Reading the interface of a minibinder, side chain by side chain

How does a small helical protein grip a surface made largely of loops? This site mixes proline rings and other nonpolar groups, which favor burial, with charged side chains and exposed backbone, which need water or a polar partner. A binder has to cover the first kind without stranding the second.

The target is 2-C-methyl-D-erythritol 2,4-cyclodiphosphate synthase from Aromatoleum aromaticum. Every structure and every change in binding described here is a computational prediction rather than a measurement.

Target sequence: MKAPFRIGQGFDVHALVPGRALIVGGVHIPFERGLLGHSDADVLLHALTDALLGAAGLGDIGRLFPDTDAAHAGADSRVLLREAFAAVRAAGFGVVNVDATVICRAPRILPHAPAMVANIAADLGIDAAAVNIKGKTTEKLGFTGRGEGIAAQVVALLMRHGDET

Starting minibinder, 66 residues: ETPYERLARLNPNDPEAQGVYEYYLRSYEFFRRAAARGIDAFDAYDQFDRQIYPRLMRKYGAQYFQ

The two are predicted to dock like this:
């Protein structure tokens, strides 16, 4: 069967710690704790990258950008996203839409979502209306509710390009 | 130029873009001052959420803030 669409899902979690900048969706959010990781630890862009790679059948972020590769230490996650999208385009796909959830007790996500949408839409070459970002809490339950970390889940729909005429 | 500044500059009559920018400015200053006083990040967030956030909601509309 030759369906023109592909769906992918990504999920990521990072610990929220003092002494790190909080970068989500490529945006610095004012807060005195940030996400721990080897890159800028942008949990939303990592989940989005996984969704894109998964939908294209290209594996996940860890296979494309191993933590052991010094070339990616401290990397800007928007650079990783653009590289992953280039691979997705080379495989013959474009992005139709993105639906994302950021699970975060604090700070609030929705006030920053328009800036994140602008970044993601620009990086994927799609309209801002095709990118949706939601903020959720877990009602003080679990590690997200205790403020120990931030999680992100992303679904992306890809469409196969027409012929390469 | 930050993404907040760009959105506000390109959309001068959009209450969402203007509200996002003011939220950013107010939260940045509030958290910077709270950190200088040694206030824990989550305590500062709770204070901001009680003291500043409701005024921003009334000014720009609750649908743009959550």
């Amino acid at each position: 069967m030759k369906a023109p669409f592909r769906i992918g899902q990504g999920f990521d979690v990072h610990a929220l710690v003092p002494g790190r900048a909080l970068i989500v969706g490529g945006v610095h959010i004012p807060f005195e704790r940030g996400l721990l990781g080897h890159s800028d630890a942008d949990v939303l862009l990592h989940a989005l990258t996984d969704a894109l790679l998964g939908a294209a059948g290209l594996g996940d972020i860890g296979r494309l950008f191993p933590d052991t590769d010094a070339a990616h230490a401290g990397a800007d996650s928007r650079v990783l996203l653009r590289e992953a999208f280039a691979a997705v385009r080379a495989a013959g796909f474009g992005v139709v839409n993105v639906d994302a959830t950021v699970i975060c007790r604090a700070p609030r996500i929705l006030p920053h979502a328009p800036a994140m949408v602008a970044n993601i839409a620009a990086d994927l070459g799609i309209d801002a209306a095709a990118v949706n970002i939601k903020g959720k809490t877990t009602e003080k339950l679990g590690f997200t509710g205790r403020g120990e970390g931030i999680a992100a889940q992303v679904v992306a729909l890809l469409m196969r390009h027409g012929d390469e005429t | 130029e930050t993404p907040y500044e760009r959105l506000a500059r390109l959309n001068p009559n959009d209450p969402e873009a203007q509200g996002v920018y003011e939220y950013y400015l107010r939260s940045y200053e509030f958290f910077r001052r709270a950190a200088a006083r040694g206030i824990d990040a989550f305590d500062a967030y709770d204070q901001f959420d009680r003291q500043i956030y409701p005024r921003l909601m009334r000014k720009y509309g609750a649908q743009y803030f959550q």

Each candidate is made from the current lead and compared with it, beginning with this starting design.

What happens when the binder takes Y53E+Y64Q?

Prediction: The candidate scores far below the starting design. Binder Y53, on helix 3, lies against target R108, while Y64 grazes target L110 and P111. Glutamate might seem a natural partner for arginine, but no reliable placement of the binder emerges. Lost aromatic surface may be the cost, though the two substitutions cannot be separated.

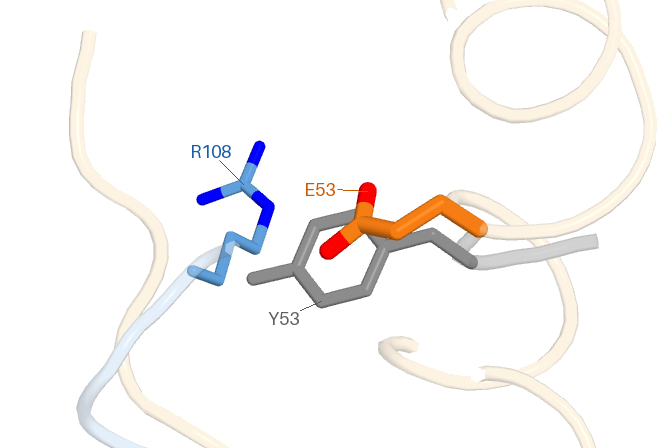
Y53E beside target R108, overlaid on the earlier pose, with the old side chain gray, the new one orange and the target's residues blue. Here and below, any dashes link polar atoms that lie close in one sampled model; the text counts only contacts that most of the models share.

How does P3A, near the start of helix 1, fare?

Prediction: It is inferior by the score. Binder P3 rests on target A115, and with alanine the binding geometry becomes uncertain. The proline ring may supply both a small nonpolar contact and useful backbone rigidity.

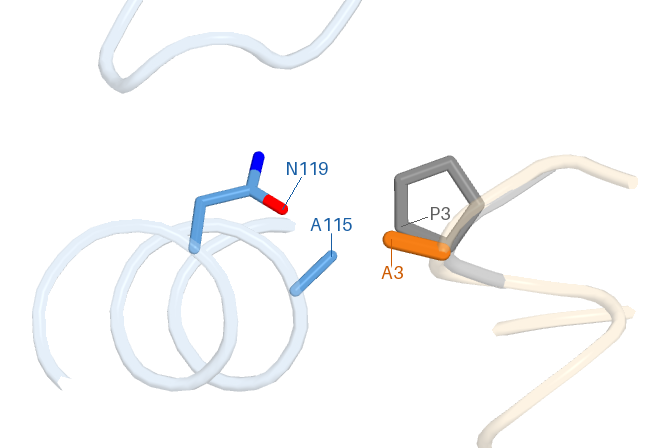
P3A with target A115 and N119.

And F65P, in the binder's tail?

Prediction: This scores below the current lead. Binder F65 covers target P111, a favorable pairing of aromatic face and proline ring. The variant has no dependable pose, perhaps because proline offers less reach and restricts the tail's backbone.

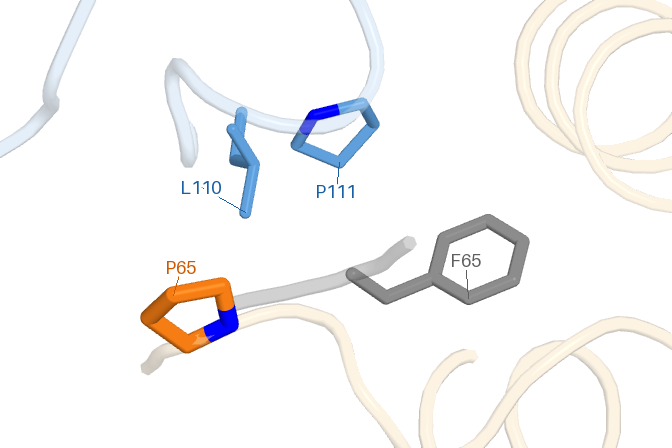
F65P overlaid on the earlier pose, near target L110 and P111.

What should we expect from F31W+D40E+Y64I?

Prediction: The combination is far inferior by the score. Binder F31 sits against target P30 and the target's own F31, and binder D40 forms a salt bridge with target R33. Tryptophan stays aromatic and glutamate stays acidic, but both are larger, which may spoil the fit. With Y64 also changed and the complex poorly defined, the cause remains open.

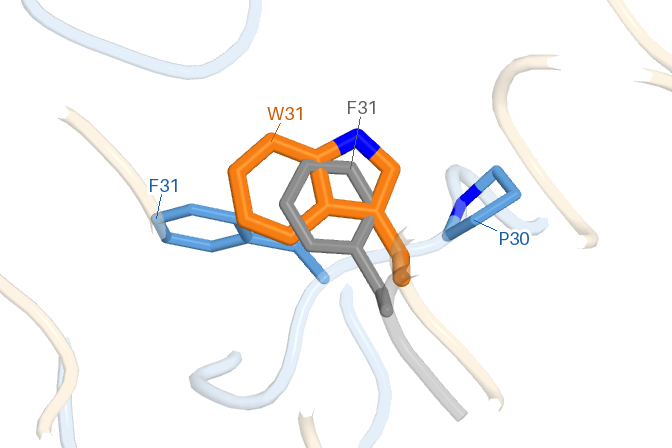
Binder F31W overlaid on the earlier pose, with target P30 and F31.

What does Y45H do on helix 3?

Prediction: It scores above the starting design and becomes the current lead, so H45 is carried forward. Binder Y45 contacts target A106, P107 and R108, whereas histidine keeps A106 and P107 and lets go of R108. The smaller ring may sit more comfortably against this loop, although the contacts alone do not explain the gain.

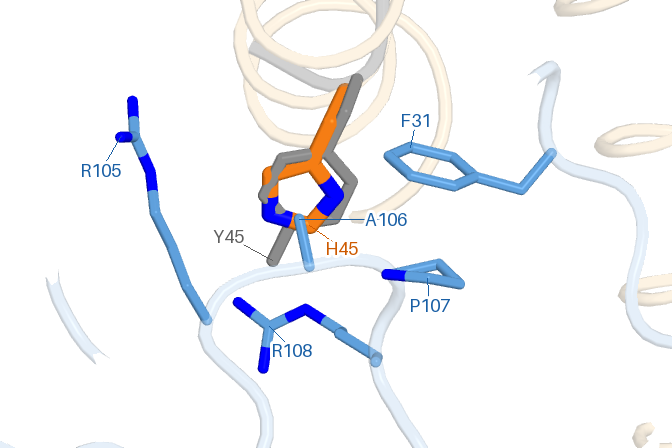
Y45H among target F31, R105, A106, P107 and R108.

Where does Y23M+R32E+A41G land?

Prediction: It lands below the current lead by the score. Binder Y23 spans target P111 and H112, but methionine keeps only P111. Glycine gains a backbone hydrogen bond to target E32 while giving up alanine's packing on target F31 and R33, and binder position 32 remains peripheral. Elsewhere, binder Y4 trades its hydrogen bond to target H112 for one to the P111 backbone, amid other shifts in packing. The new contacts apparently do not repay the lost ones.

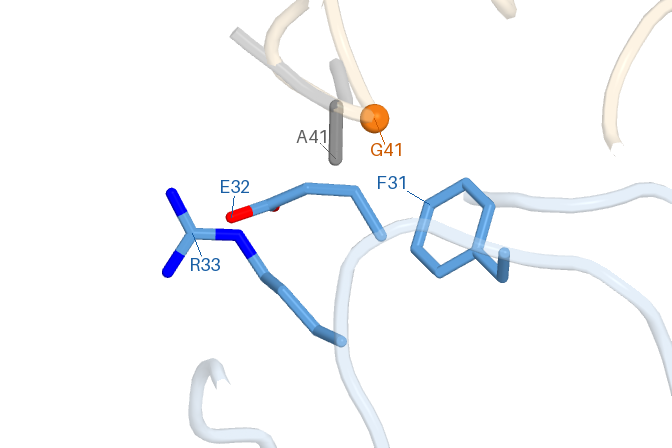
A41G beside target F31, E32 and R33.

What follows from F31R+Y64F?

Prediction: The pair scores far below the current lead, and the binder cannot be placed with confidence. Arginine brings a charge to where binder F31 meets the nonpolar rings of target P30 and F31. That seems a likelier problem than removing the hydroxyl of the marginal binder Y64, but neither substitution is tested alone.

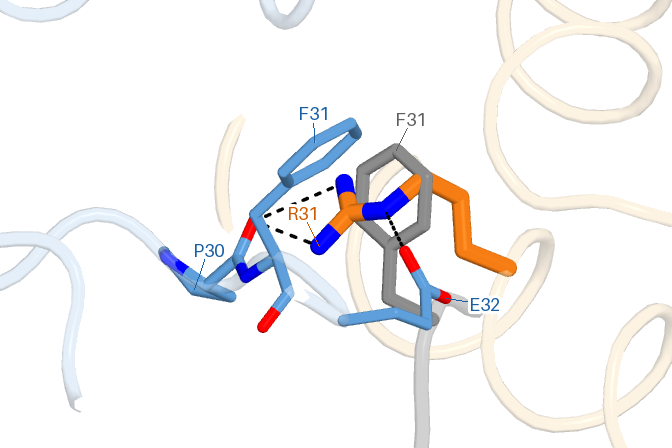
Binder F31R with target P30, F31 and E32.

How about S27E+F42I?

Prediction: By the score, this candidate is inferior. Binder F42 nestles among target L16, F31, R33, R105, A106 and G147, a pocket that isoleucine only skims. Binder E27 keeps serine's contact with target P30 and adds a hydrogen bond to target H112, while binder H45 and D46 gain polar links to target R105. However, binder Y23 leaves target H112 and binder F31 leaves target P30. Added polar bonds seem a poor exchange for close packing here.

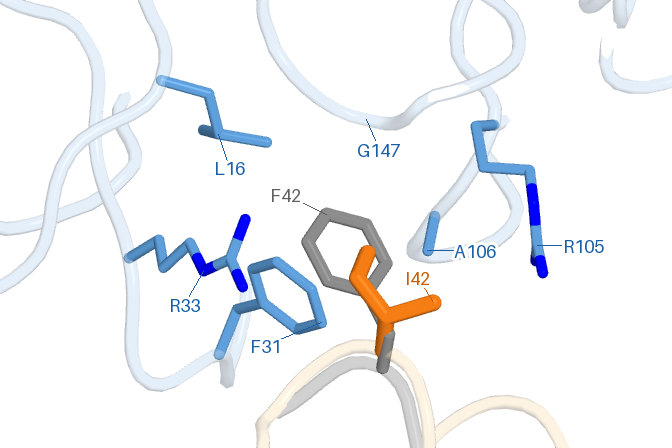
F42I among target L16, F31, R33, R105, A106 and G147.

What if the substitutions are S27E+H45Y+Y64F?

Prediction: The result scores below the current lead. Binder E27 again bonds to target H112, and binder Y23 again loses that residue, suggesting competition for it. Y45 regains target R108, F64 makes no lasting contact, and binder E16 slips off target P114. The outcome agrees with the earlier preference for H45, though that reversal need not account for all of it.

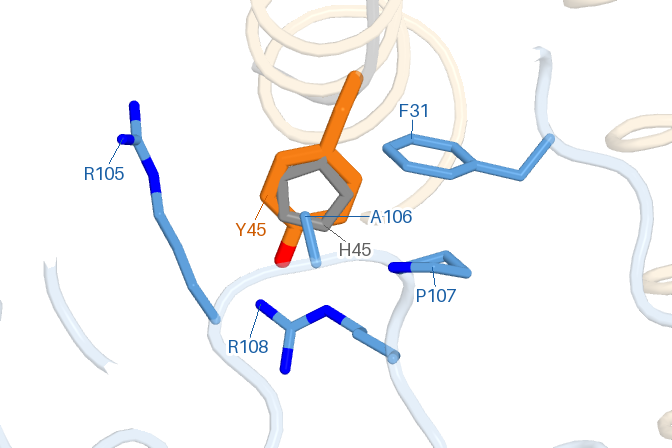
H45Y with target F31, R105, A106, P107 and R108.

How does the design respond to Y23F+D49Q?

Prediction: It scores far below the current lead. Phenylalanine removes the hydroxyl from the ring lying on target P111 and H112, and glutamine removes the charge that pairs binder D49 with target R108. No trustworthy pose remains. Either loss could matter, even though the side chains change little in size.

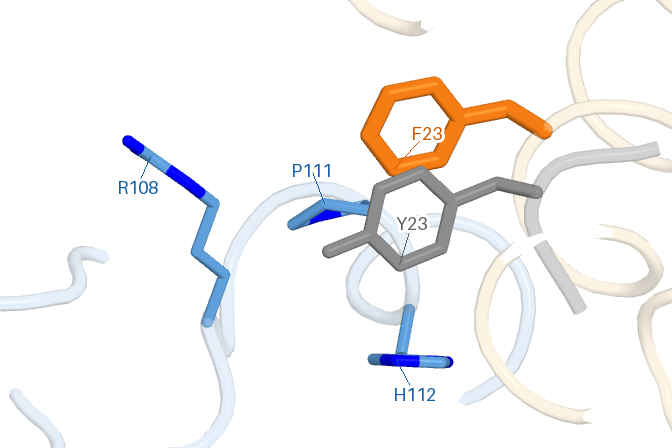
Y23F overlaid on the earlier pose, with target R108, P111 and H112.

What comes of F42W alone?

Prediction: Tryptophan is far inferior by the score. It touches the same target pocket residues as phenylalanine, yet the salt bridge from binder D40 to target R33 disappears. Since R33 borders the pocket, the larger ring plausibly disturbs it. Together with the isoleucine candidate, this suggests a space sized for phenylalanine.

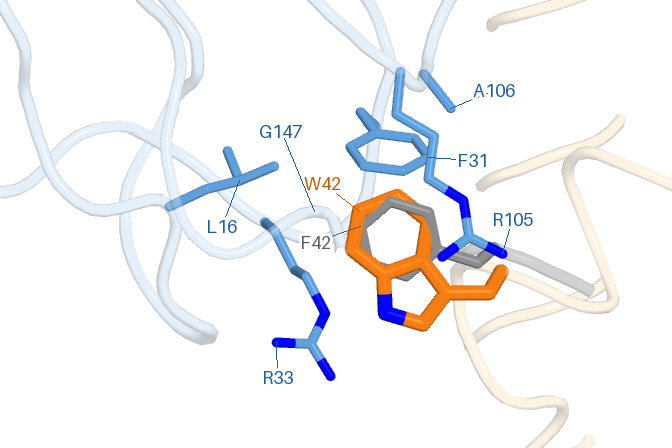
F42W among target L16, F31, R33, R105, A106 and G147.

Where would you place Y23F+D40R?

Prediction: Its score falls far below that of the current lead, with no settled arrangement of the complex. D40R replaces the acidic partner of target R33 with a like charge, so repulsion is a reasonable suspect. Still, Y23F appears in both this candidate and the D49Q one, and the missing hydroxyl could contribute to each.

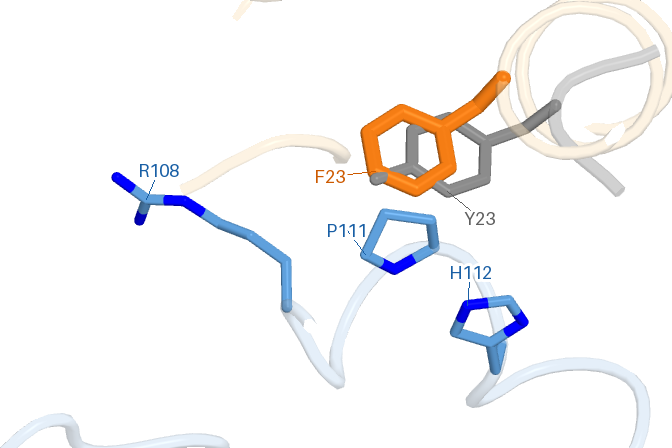
Y23F near target R108, P111 and H112.

What is the effect of A41Y+Y53D?

Prediction: This pair is far inferior to the current lead by the score. Binder A41 tucks its methyl group against target F31 and R33, where tyrosine may not fit. Aspartate replaces the ring lying on target R108, so an acid at binder position 53 again accompanies a large drop. The pose is too uncertain to tell these effects apart.

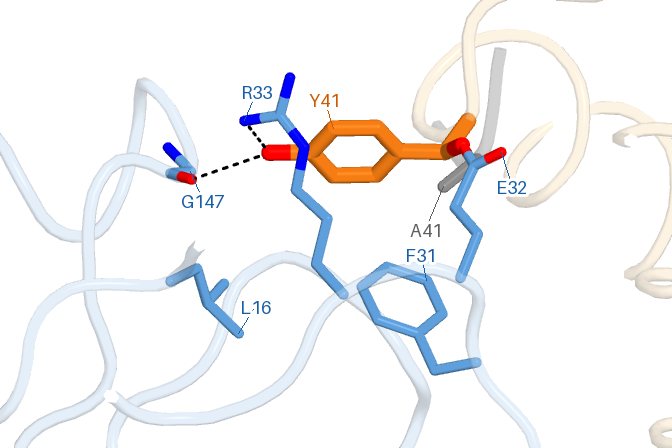
A41Y with target L16, F31, E32, R33 and G147.

How do Y28A+R32P+F65L fare together?

Prediction: They score above the current lead, and all three are carried forward. Binder A28 still touches target P30, so that contact needs no large ring. Binder P32, like the arginine before it, only brushes target E32. L65 makes glancing contact with target R108, L110 and P111, while binder Q66 gains a backbone hydrogen bond to R108. A repositioned tail may help, but no single substitution can take the credit, and proline would ordinarily strain a helix.

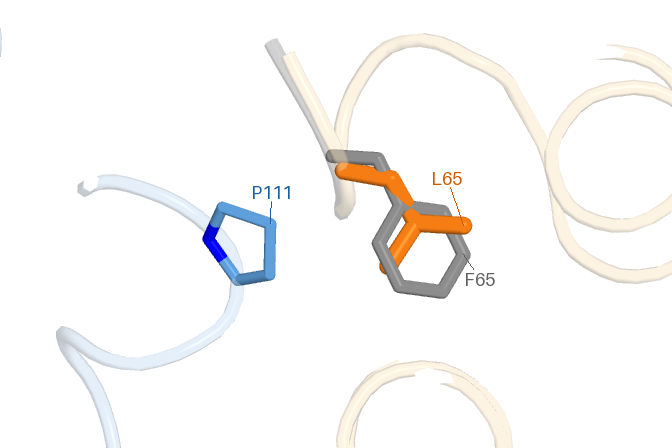
F65L beside target P111.

What happens with A28Y+L65F, which restores two rings and keeps binder P32?

Prediction: The candidate scores below the current lead. Binder Y28 contacts target P30 and F65 settles back on target P111, but binder Q66 loses its backbone hydrogen bond to target R108. The lead's advantage over this candidate thus lies in A28, L65 or both, possibly through that bond.

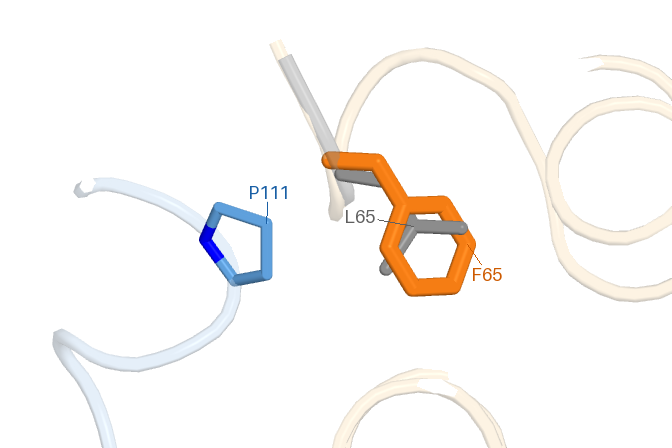
L65F beside target P111.

And what of F31D+L65A?

Prediction: It is far inferior by the score and yields no convincing docked structure. Aspartate puts a charge against target P30 and F31, while alanine trims an already light tail contact. Candidates with either charge at binder position 31 fare badly, consistent with a nonpolar patch, although each carries another substitution.

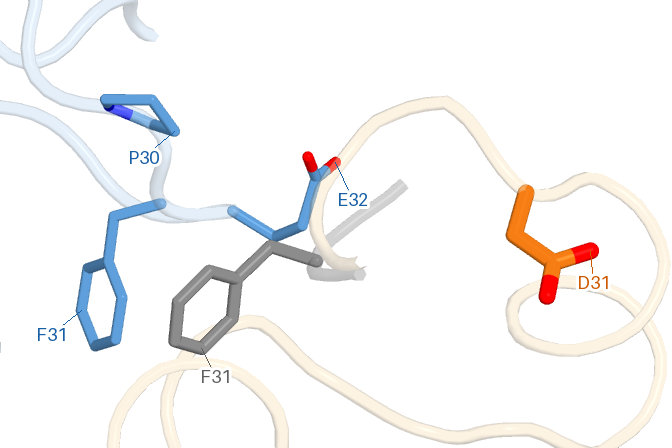
Binder F31D overlaid on the earlier pose, with target P30, F31 and E32.

What does A35K+A41N bring?

Prediction: It scores far below the current lead. Binder A35 lies against target E32, and A41 against target F31, E32 and R33. Lysine could in principle pair with E32, but the binder's position becomes unreliable. These alanines probably allow a close approach that longer side chains obstruct.

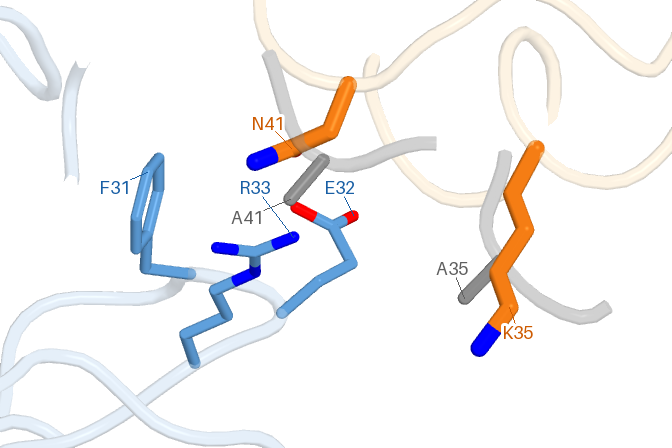
A41N and A35K with target F31, E32 and R33.

How does Y53V+L65F compare?

Prediction: It is superior by the score and becomes the current lead. Binder Y53 both packs against and hydrogen-bonds to target R108, which valine hardly reaches. Meanwhile F65 covers target P111 and adds a backbone hydrogen bond to R108, and binder Q66 keeps its own. L65F also appears in the lower-scoring candidate with A28Y, so context seems to matter: a smaller residue at 53 may leave R108 freer to meet the tail.

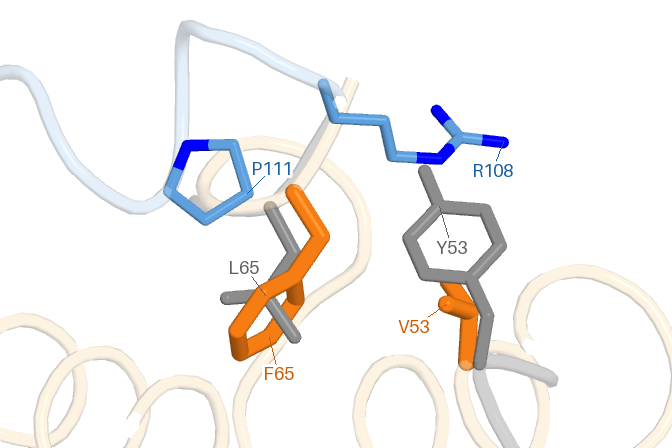
L65F and Y53V with target R108 and P111.

This candidate is the best overall. It carries Y28A+R32P+Y45H+Y53V relative to the starting design, scores far above it, and has a confidently predicted interface.

Final sequence: ETPYERLARLNPNDPEAQGVYEYYLRSAEFFPRAAARGIDAFDAHDQFDRQIVPRLMRKYGAQYFQ

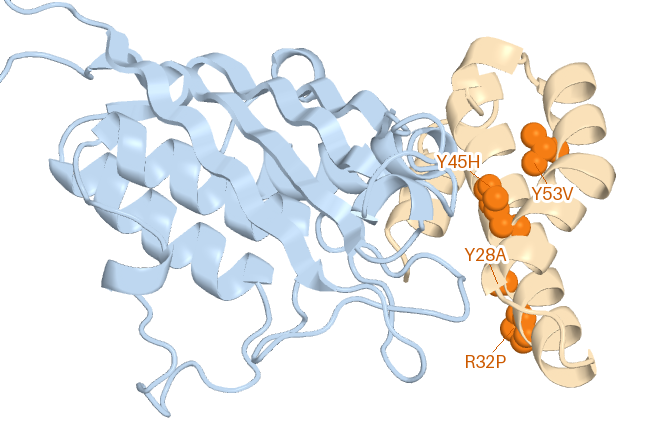
The final complex, with the target pale blue, the binder pale orange and the side chains that differ from the start as orange spheres.

So what does this target want from a binder? The predictions favor aromatic rings of fitting size: binder F42 in the pocket bordered by target F31 and R33, binder F31 against target F31, Y23 across target P111 and H112, and F65 on P111, though leucine can serve there. Binder P3, Y4, L7, E16 and V20 cover the target helix from P111 to A115, and of these only P3 is varied, with proline preferred to alanine.

Around that packing, the predictions favor acids at binder 40 and 49 to meet target R33 and R108, histidine over tyrosine at 45, and a tail whose backbone can bond to R108. The best combination has alanines at binder 28, 35 and 41 and a compact valine at 53. The predictions argue against tryptophan at 42 and proline at 65 and, less directly because the substitutions come in groups, against charge at 31, acids at 53, bulk at 35 or 41, and polar bonds bought at the expense of close packing.